# Recognition of a BrnT-like toxin by a helical minibinder

A phenylalanine stands on a loop of the BrnT-like toxin, lending its aromatic ring to a site where hydrophobic strand residues meet polar and charged loops. The binder set against this target is a helical protein of 81 residues.

Target sequence: MQNEPVVAPSAYKHGVDADDTLHAFSNPLFVHRDDEGFTMIVGPATDAHLIEVGYIVASDGTPVIIHSMRPARPKFMR

Starting binder sequence: PGIFETLAEYINNPREVSLQQFKELLERLKKRRREVKAEIKALPKGSPARRRAEIVDYFLSELIDQMKDLIAQTIVRLANQ

Modelled complex:
Amino acid sequence: MQNEPVVAPSAYKHGVDADDTLHAFSNPLFVHRDDEGFTMIVGPATDAHLIEVGYIVASDGTPVIIHSMRPARPKFMR
Amino acid sequence: PGIFETLAEYINNPREVSLQQFKELLERLKKRRREVKAEIKALPKGSPARRRAEIVDYFLSELIDQMKDLIAQTIVRLANQ
């Protein structure tokens, strides 16, 4: 059973709307996971441009997206 | 529970979280960020470990900003009661 991700207010800071954020979240191309529960991914927006999406996970498994930025920075693409 | 897990729960259910709980978590985030900054200073330039720590530092700055926004929203909400 999937928990729907939450797009937190901070995820809008760089002007990426929820549709693009969620598209990239669902289609990760690169994944960077830290030991304490933060994940940065790079995936396509709905127009195929690459964006970076950062999220944390609640205890019930719900992803909470707190960062979304277009374009994705090159350091996350490897 | 870890800092990130706790923050995710607070963001998901902000009306169930006290102002004191938000402020305590903010201080935990700031402390963790200071620790990460010290780690970065101790690591060789260009090393993979330093790069990972710099990503964590950047992410912590975003979480701290989110927490400050939650605190401000909570103050406004309580003032309107």

All structures here, and all gains, losses and ties, are computed rather than measured.

The phenylalanine is target F38, which together with target I56 meets binder F4 on helix 1 and binder F59 on helix 3. Helix 1 also reaches the loop carrying target S59, while helix 3 extends to target H67, R73 and F76. Each trial modifies the running best, initially the starting design, and only changes that improve on it are carried forward.

## The strand surface and its basic rim

In trial 1, with A8W, V56D and Y58D in place, the binder is predicted to underperform the running best. Beforehand, binder A8 rests on target I56, A58 and V64, binder V56 touches target D34, and binder Y58 lies against target H67 and hydrogen-bonds to target R73. The variant cannot be placed reliably. Crowding by tryptophan, repulsion between aspartates and loss of the tyrosine are all possible causes.

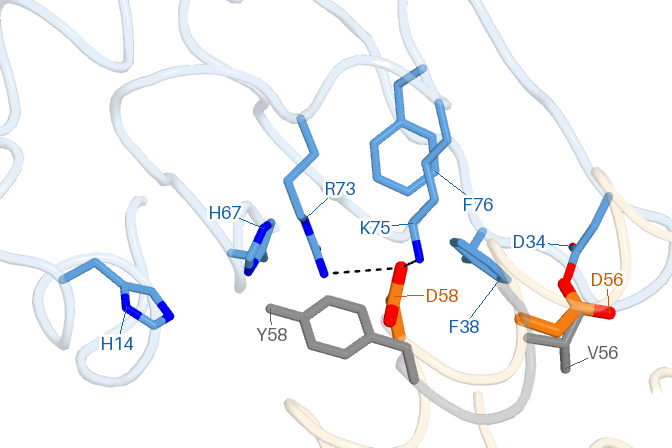
Binder changes Y58D and V56D near target D34, H67 and R73, with old side chains gray, new ones orange and target residues blue. The close-ups each come from a single predicted structure, whose polar contacts are dashed; a bond that most other predictions lack is treated as absent in the text.

Where R51I is made on helix 3, in trial 2, predicted affinity is preserved. The change removes a positive charge close to target R78, which might be expected to help, but the variant's position is too uncertain to explain the tie.

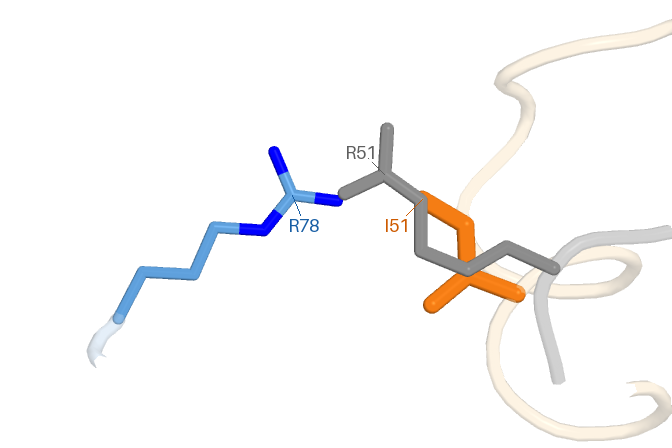
Binder change R51I beside target R78.

Trial 3, L7V on helix 1, is computed to be affinity-neutral. Valine meets target I56 as leucine does, so the shorter side chain apparently suffices, although binder Q66 stops packing against target S10.

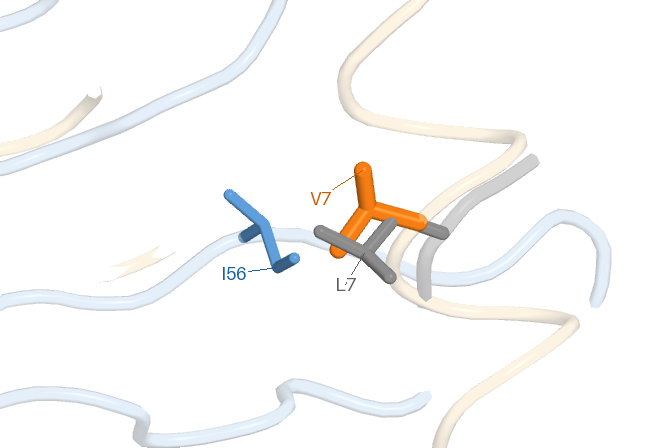
Binder change L7V beside target I56.

If the binder takes on A8R, as in trial 4, its predicted engagement with the target is impaired. No dependable structure emerges, but the alanine's place against target I56, A58 and V64 suggests little tolerance for a long, charged side chain. Limited room would also fit the tryptophan variant of trial 1.

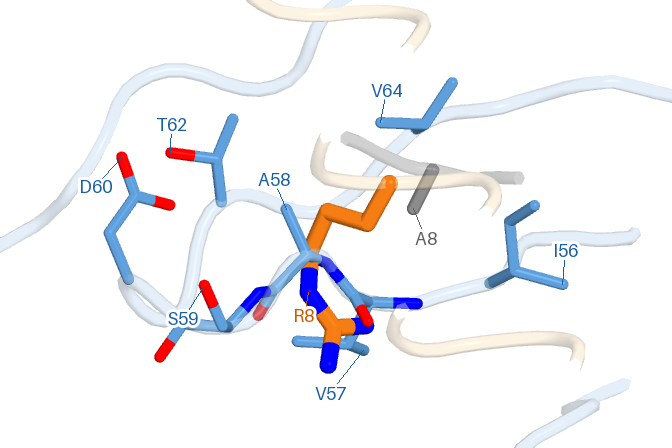
The A8R variant laid onto the earlier design's pose, near target I56, A58 and V64.

When trial 5 introduces Y58T and F59G, modelled binding holds steady. Binder position 58 trades target H67 and R73 for M40, and glycine gives up most of the phenylalanine's contact with target F38, I56 and I66. Binder L7 also leaves target I56. A new hydrogen bond from binder E62 to target H67 may compensate, and the starting design stays.

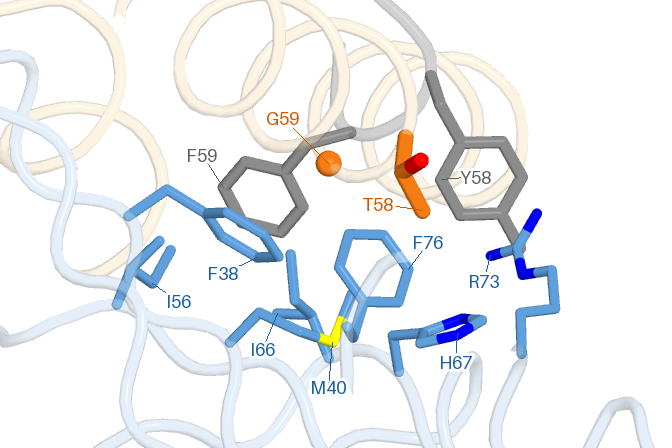
Binder changes Y58T and F59G among target F38, M40, I66, H67 and R73.

## Around the serine loop

Binding after N12L, in trial 6, is predicted to be far stronger. The asparagine on helix 1 only grazes target V6, whereas leucine settles against target V6, T62 and V64. Covering these methyl-bearing side chains with a nonpolar partner probably explains the gain. L12 joins the running best.

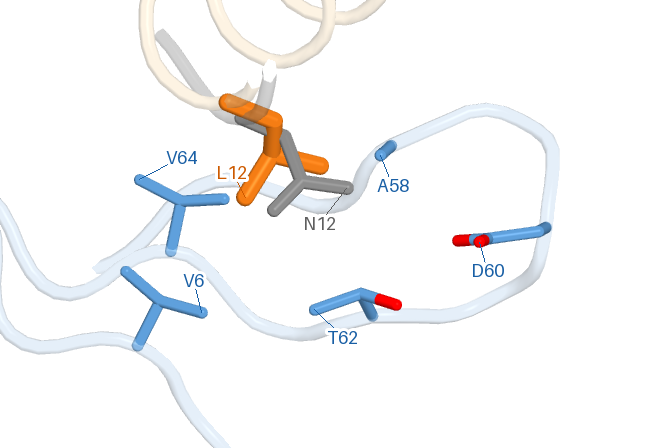
Binder change N12L against target V6, T62 and V64.

With E9K in place, the binder of trial 7 is expected to fall short of the running best. The glutamate on helix 1 hydrogen-bonds to both backbone and side chain of target S59, while lysine finds no lasting partner. The loop seems to want a hydrogen-bond acceptor, which the lysine side chain lacks.

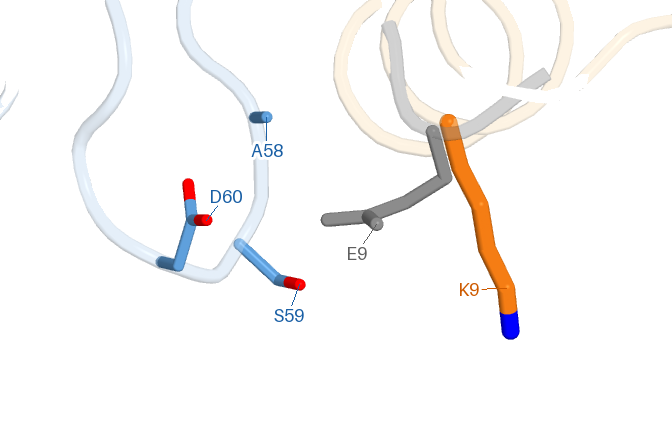
Binder change E9K beside target A58, S59 and D60.

Where R32H and Y58Q are made, in trial 8, computed affinity slips. Binder position 32, on helix 2, loses its salt bridge to target E36. Glutamine at binder position 58 still touches target R73 but lacks the tyrosine's hydrogen bond to it and its packing against target M40 and H67. Either change could be responsible.

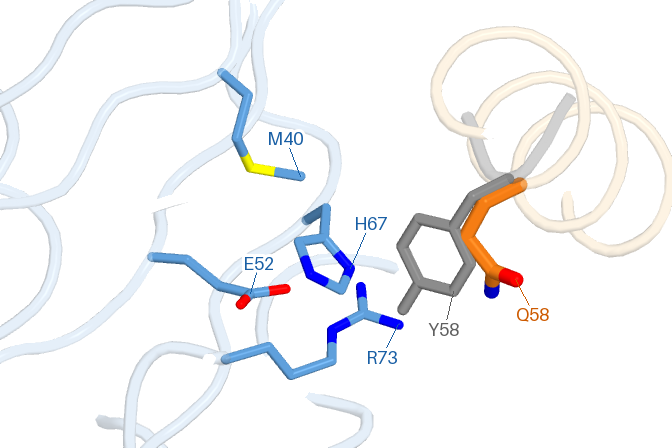
Binder change Y58Q near target M40, H67 and R73.

Trial 9, E9I, reduces predicted affinity sharply. The isoleucine side chain merely brushes target S59 and cannot replace the glutamate's hydrogen bonds, again suggesting that this loop needs a polar partner. Binder E62 gains contact with target H67. The contacts do not explain why the loss is larger than with lysine.

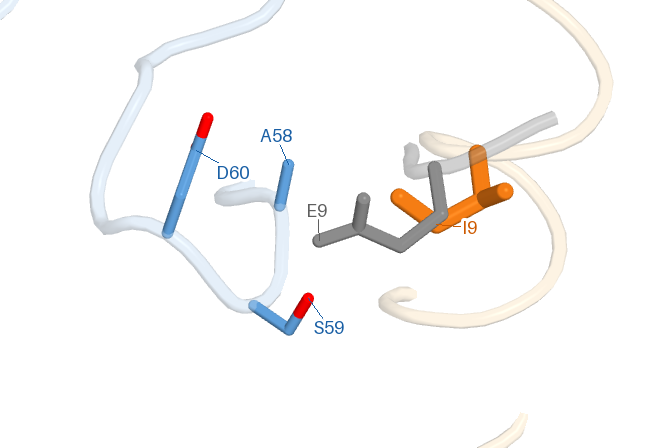
Binder change E9I beside target A58, S59 and D60.

If the binder takes on L12E and R51P, as in trial 10, its modelled engagement is greatly impaired. Glutamate keeps target T62 but loses V6 and V64, and brings a negative charge near target D60. Proline makes no sustained contact and may distort helix 3, where binder Y58 loses its hydrogen bond to target R73. The two effects cannot be separated.

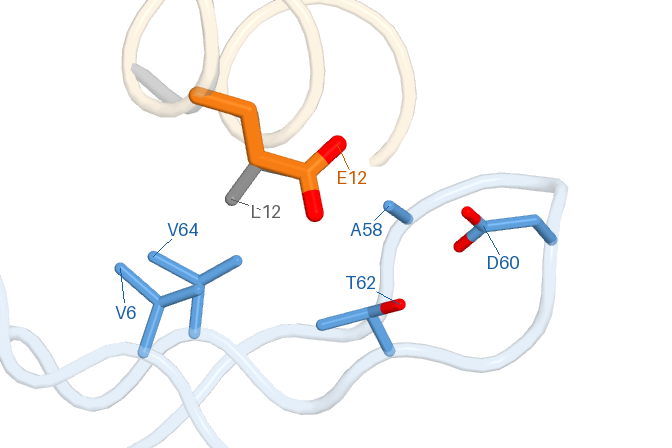
Binder change L12E among target V6, D60, T62 and V64.

When trial 11 introduces E9N, predicted binding improves. Asparagine keeps the hydrogen bonds to target S59, and others form from binder E5 to that serine and from binder E62 to target H67, though some aromatic packing from helix 3 lapses. A compact amide may simply fit the loop better. N9 is carried forward.

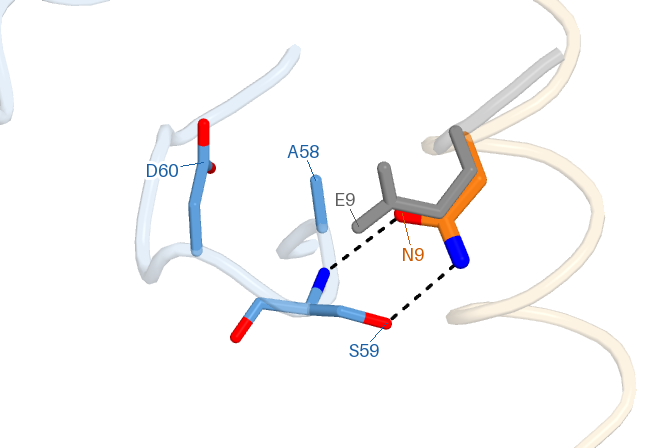
Binder change E9N beside target A58, S59 and D60.

## The aromatic ring and its flanks

Binding after V56T and Y58T, in trial 12, is computed to be stronger. Binder T56 keeps the valine's contact with target F38 but not D34. Binder T58 exchanges the tyrosine's contacts with target R73 and F76 for a hydrogen bond to target K75. Binder F59 gains target Y55, while binder E62 loses its bond to target H67. Small hydroxyl-bearing residues may suit this polar rim, though neither earns separate credit. Both are kept.

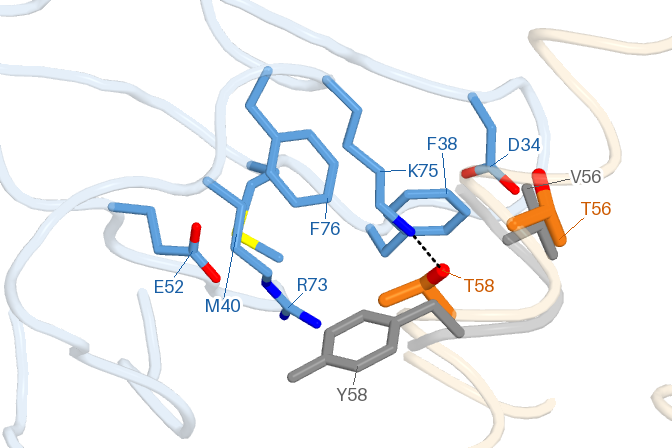
Binder changes Y58T and V56T near target D34, F38, R73 and K75.

With N9T and L12V in place, in trial 13, the binder is predicted to trail the running best. Threonine maintains the hydrogen bonds to target S59, although binder E5 loses its own. Valine reaches target T62 but misses V6 and V64, making it the likelier, though unproven, cause.

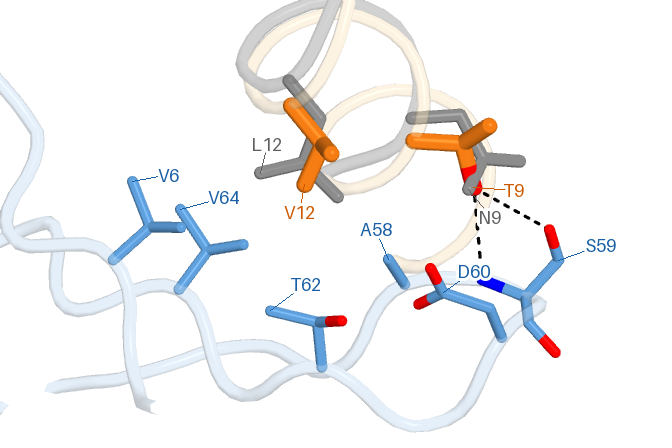
Binder changes L12V and N9T near target V6, S59, T62 and V64.

Where trial 14 makes R32M, R51Y and F59R, modelled affinity falls. Methionine forfeits the salt bridge to target E36, while tyrosine lies against target R78 and hydrogen-bonds to the backbone of target K75. Binder R59 leaves the largely nonpolar surface around target F38, M40, I56 and I66, keeping F38 but turning to target H32 and a salt bridge with D34. The new polar contacts apparently fail to repay the losses.

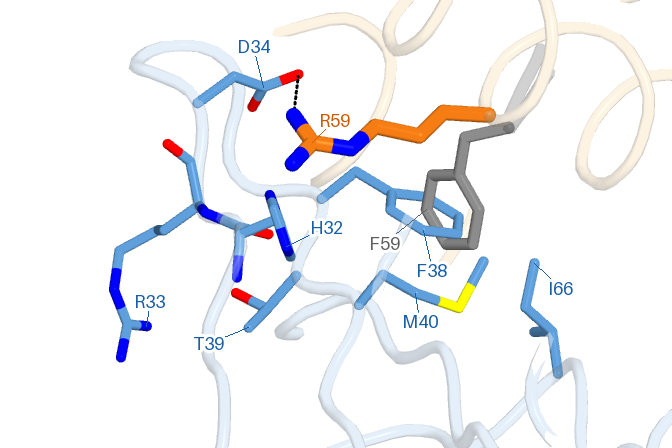
Binder change F59R among target H32, D34, F38 and I66.

Trial 15 pairs E5D with F59R, a strongly affinity-reducing combination in the prediction. Arginine behaves as before, and binder I55 and T56 again lose target F38. On helix 1, the shorter aspartate scarcely reaches target A58 and S59, losing the glutamate's packing and hydrogen bond. Reach probably matters at binder position 5, but that change is not tested alone.

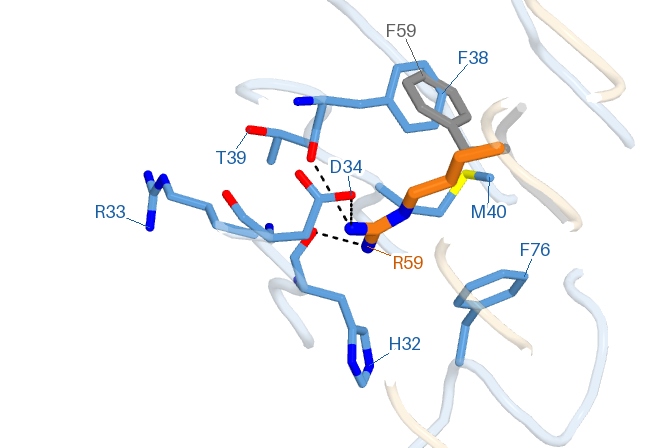
Binder change F59R among target H32, D34, F38 and F76.

If the binder takes on F59G alone, as in trial 16, its predicted engagement is enhanced. The ring's broad packing shrinks to a glancing contact with target F38, and binder T58 loses its bond to target K75, so local contacts do not explain the gain. Helix 3 may resettle, since binder R52 gains a salt bridge to target D35 and binder I55 and T56 meet target D34. The tie in trial 5 suggests that the benefit depends on the surrounding sequence. G59 is kept.

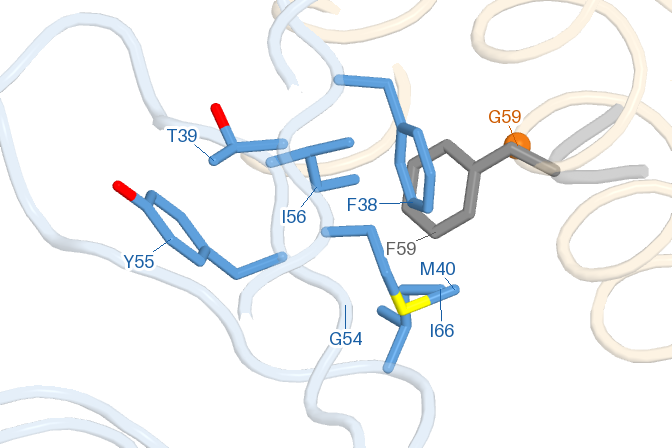
Binder change F59G over target F38, M40, I56 and I66.

## The valine patch and the edges of helix 3

When trial 17 introduces L12F, computed binding declines. Phenylalanine retains target V6, T62 and V64 and adds A58, but binder A8 loses target V64 and binder E5 loses its hydrogen bond to target S59. The larger ring may prop helix 1 away from the surface.

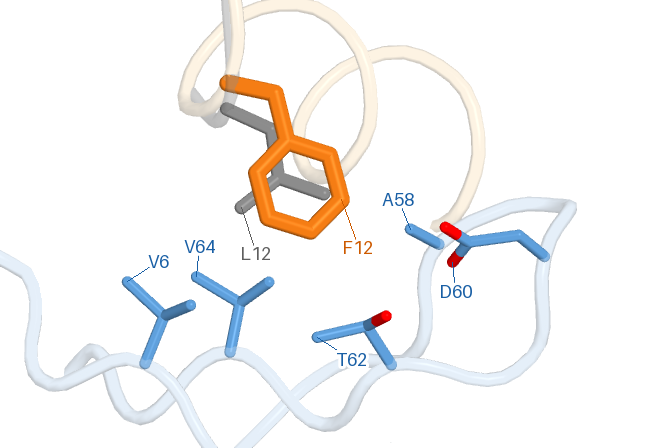
Binder change L12F against target V6, A58, T62 and V64.

Binding after L7A, R51I and I55G, in trial 18, is expected to be stronger. Alanine largely releases target I56, and glycine sheds the old isoleucine's packing against target H32, D34, F38 and F76. Binder I51, replacing an arginine that now has no stable partner, nestles against target H32, F76 and R78. Binder R52 also meets target H32, and binder E54 meets target K75. Since R51I alone ties in trial 2, less bulk nearby may be what lets it reach the surface, but no change is isolated here. All three are carried forward.

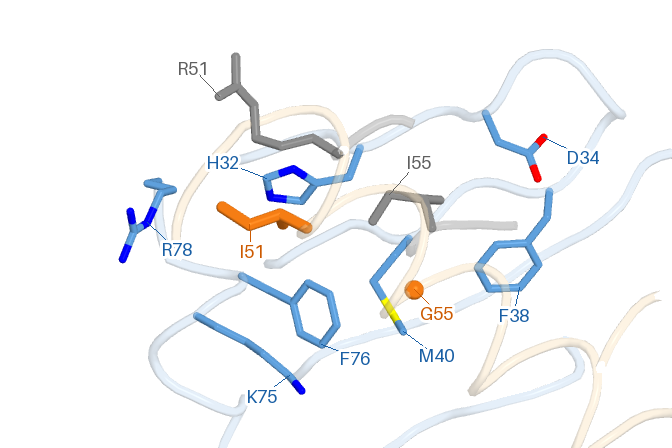
Binder changes I55G and R51I near target H32, F38, F76 and R78.

With N9D, R50A and Q66H in place, in trial 19, the binder is predicted to match the running best. Aspartate preserves the hydrogen bonds to target S59, though binder E5 loses its own. On helix 3, position 50 has no persistent contact either way, and histidine keeps target P9 but drops the glutamine's bond to the backbone of target S10. These modest differences seem consistent with a tie, and none of the changes is kept.

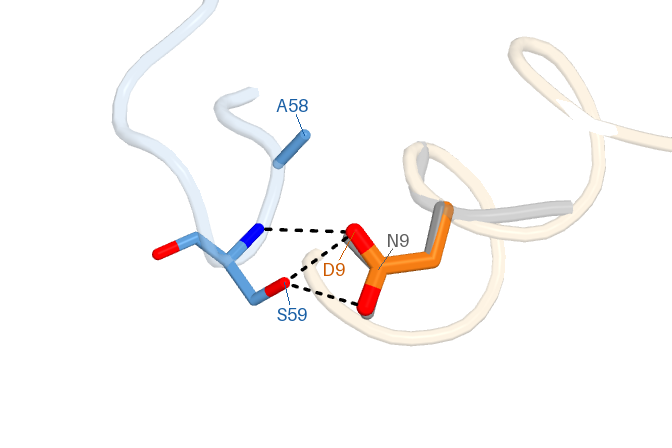
Binder change N9D beside target A58 and S59.

## The interface as a whole

The best design carries L7A, E9N, N12L, R51I, I55G, V56T, Y58T and F59G. It is predicted to bind far better than the start, with a confidently modelled interface.

Final binder sequence: PGIFETAANYILNPREVSLQQFKELLERLKKRRREVKAEIKALPKGSPARIRAEGTDTGLSELIDQMKDLIAQTIVRLANQ

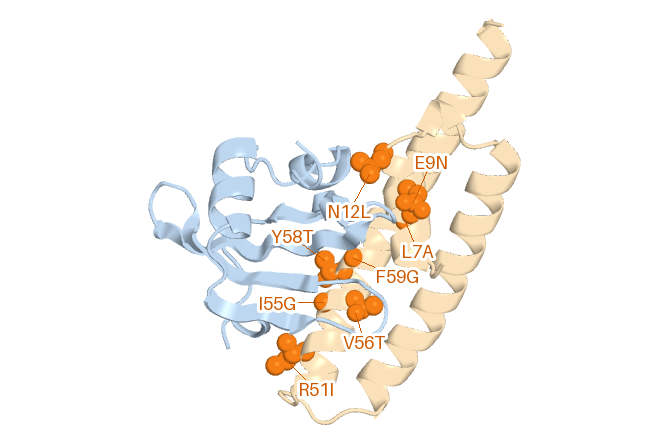
The final complex, with the target pale blue, the binder pale orange and side chains that differ from the start as orange spheres.

On binder helix 1, the predictions most clearly favor leucine at position 12, against target V6, T62 and V64, and a hydrogen-bond acceptor at position 9, preferably asparagine, for target S59. Binder E5 reaches the same serine, and the small A8 lies against the strands. Binder F4, never varied, covers target F38 and I56, while binder R32 on helix 2 pairs with target E36.

On binder helix 3, they favor a combination of glycines at 55 and 59, threonines at 56 and 58 that end up hydrogen-bonded to target D34 and R73, and isoleucine at 51 against target H32, F76 and R78. The unvaried binder residues E54, E62 and D65 supply salt bridges to target lysines.

The predictions disfavor arginine at binder position 8, lysine or isoleucine at 9, and asparagine or phenylalanine at 12. On the weaker evidence of combined changes, they also argue against valine or glutamate at 12, a shorter acid at 5, arginine at 59 and removal of the charge at 32.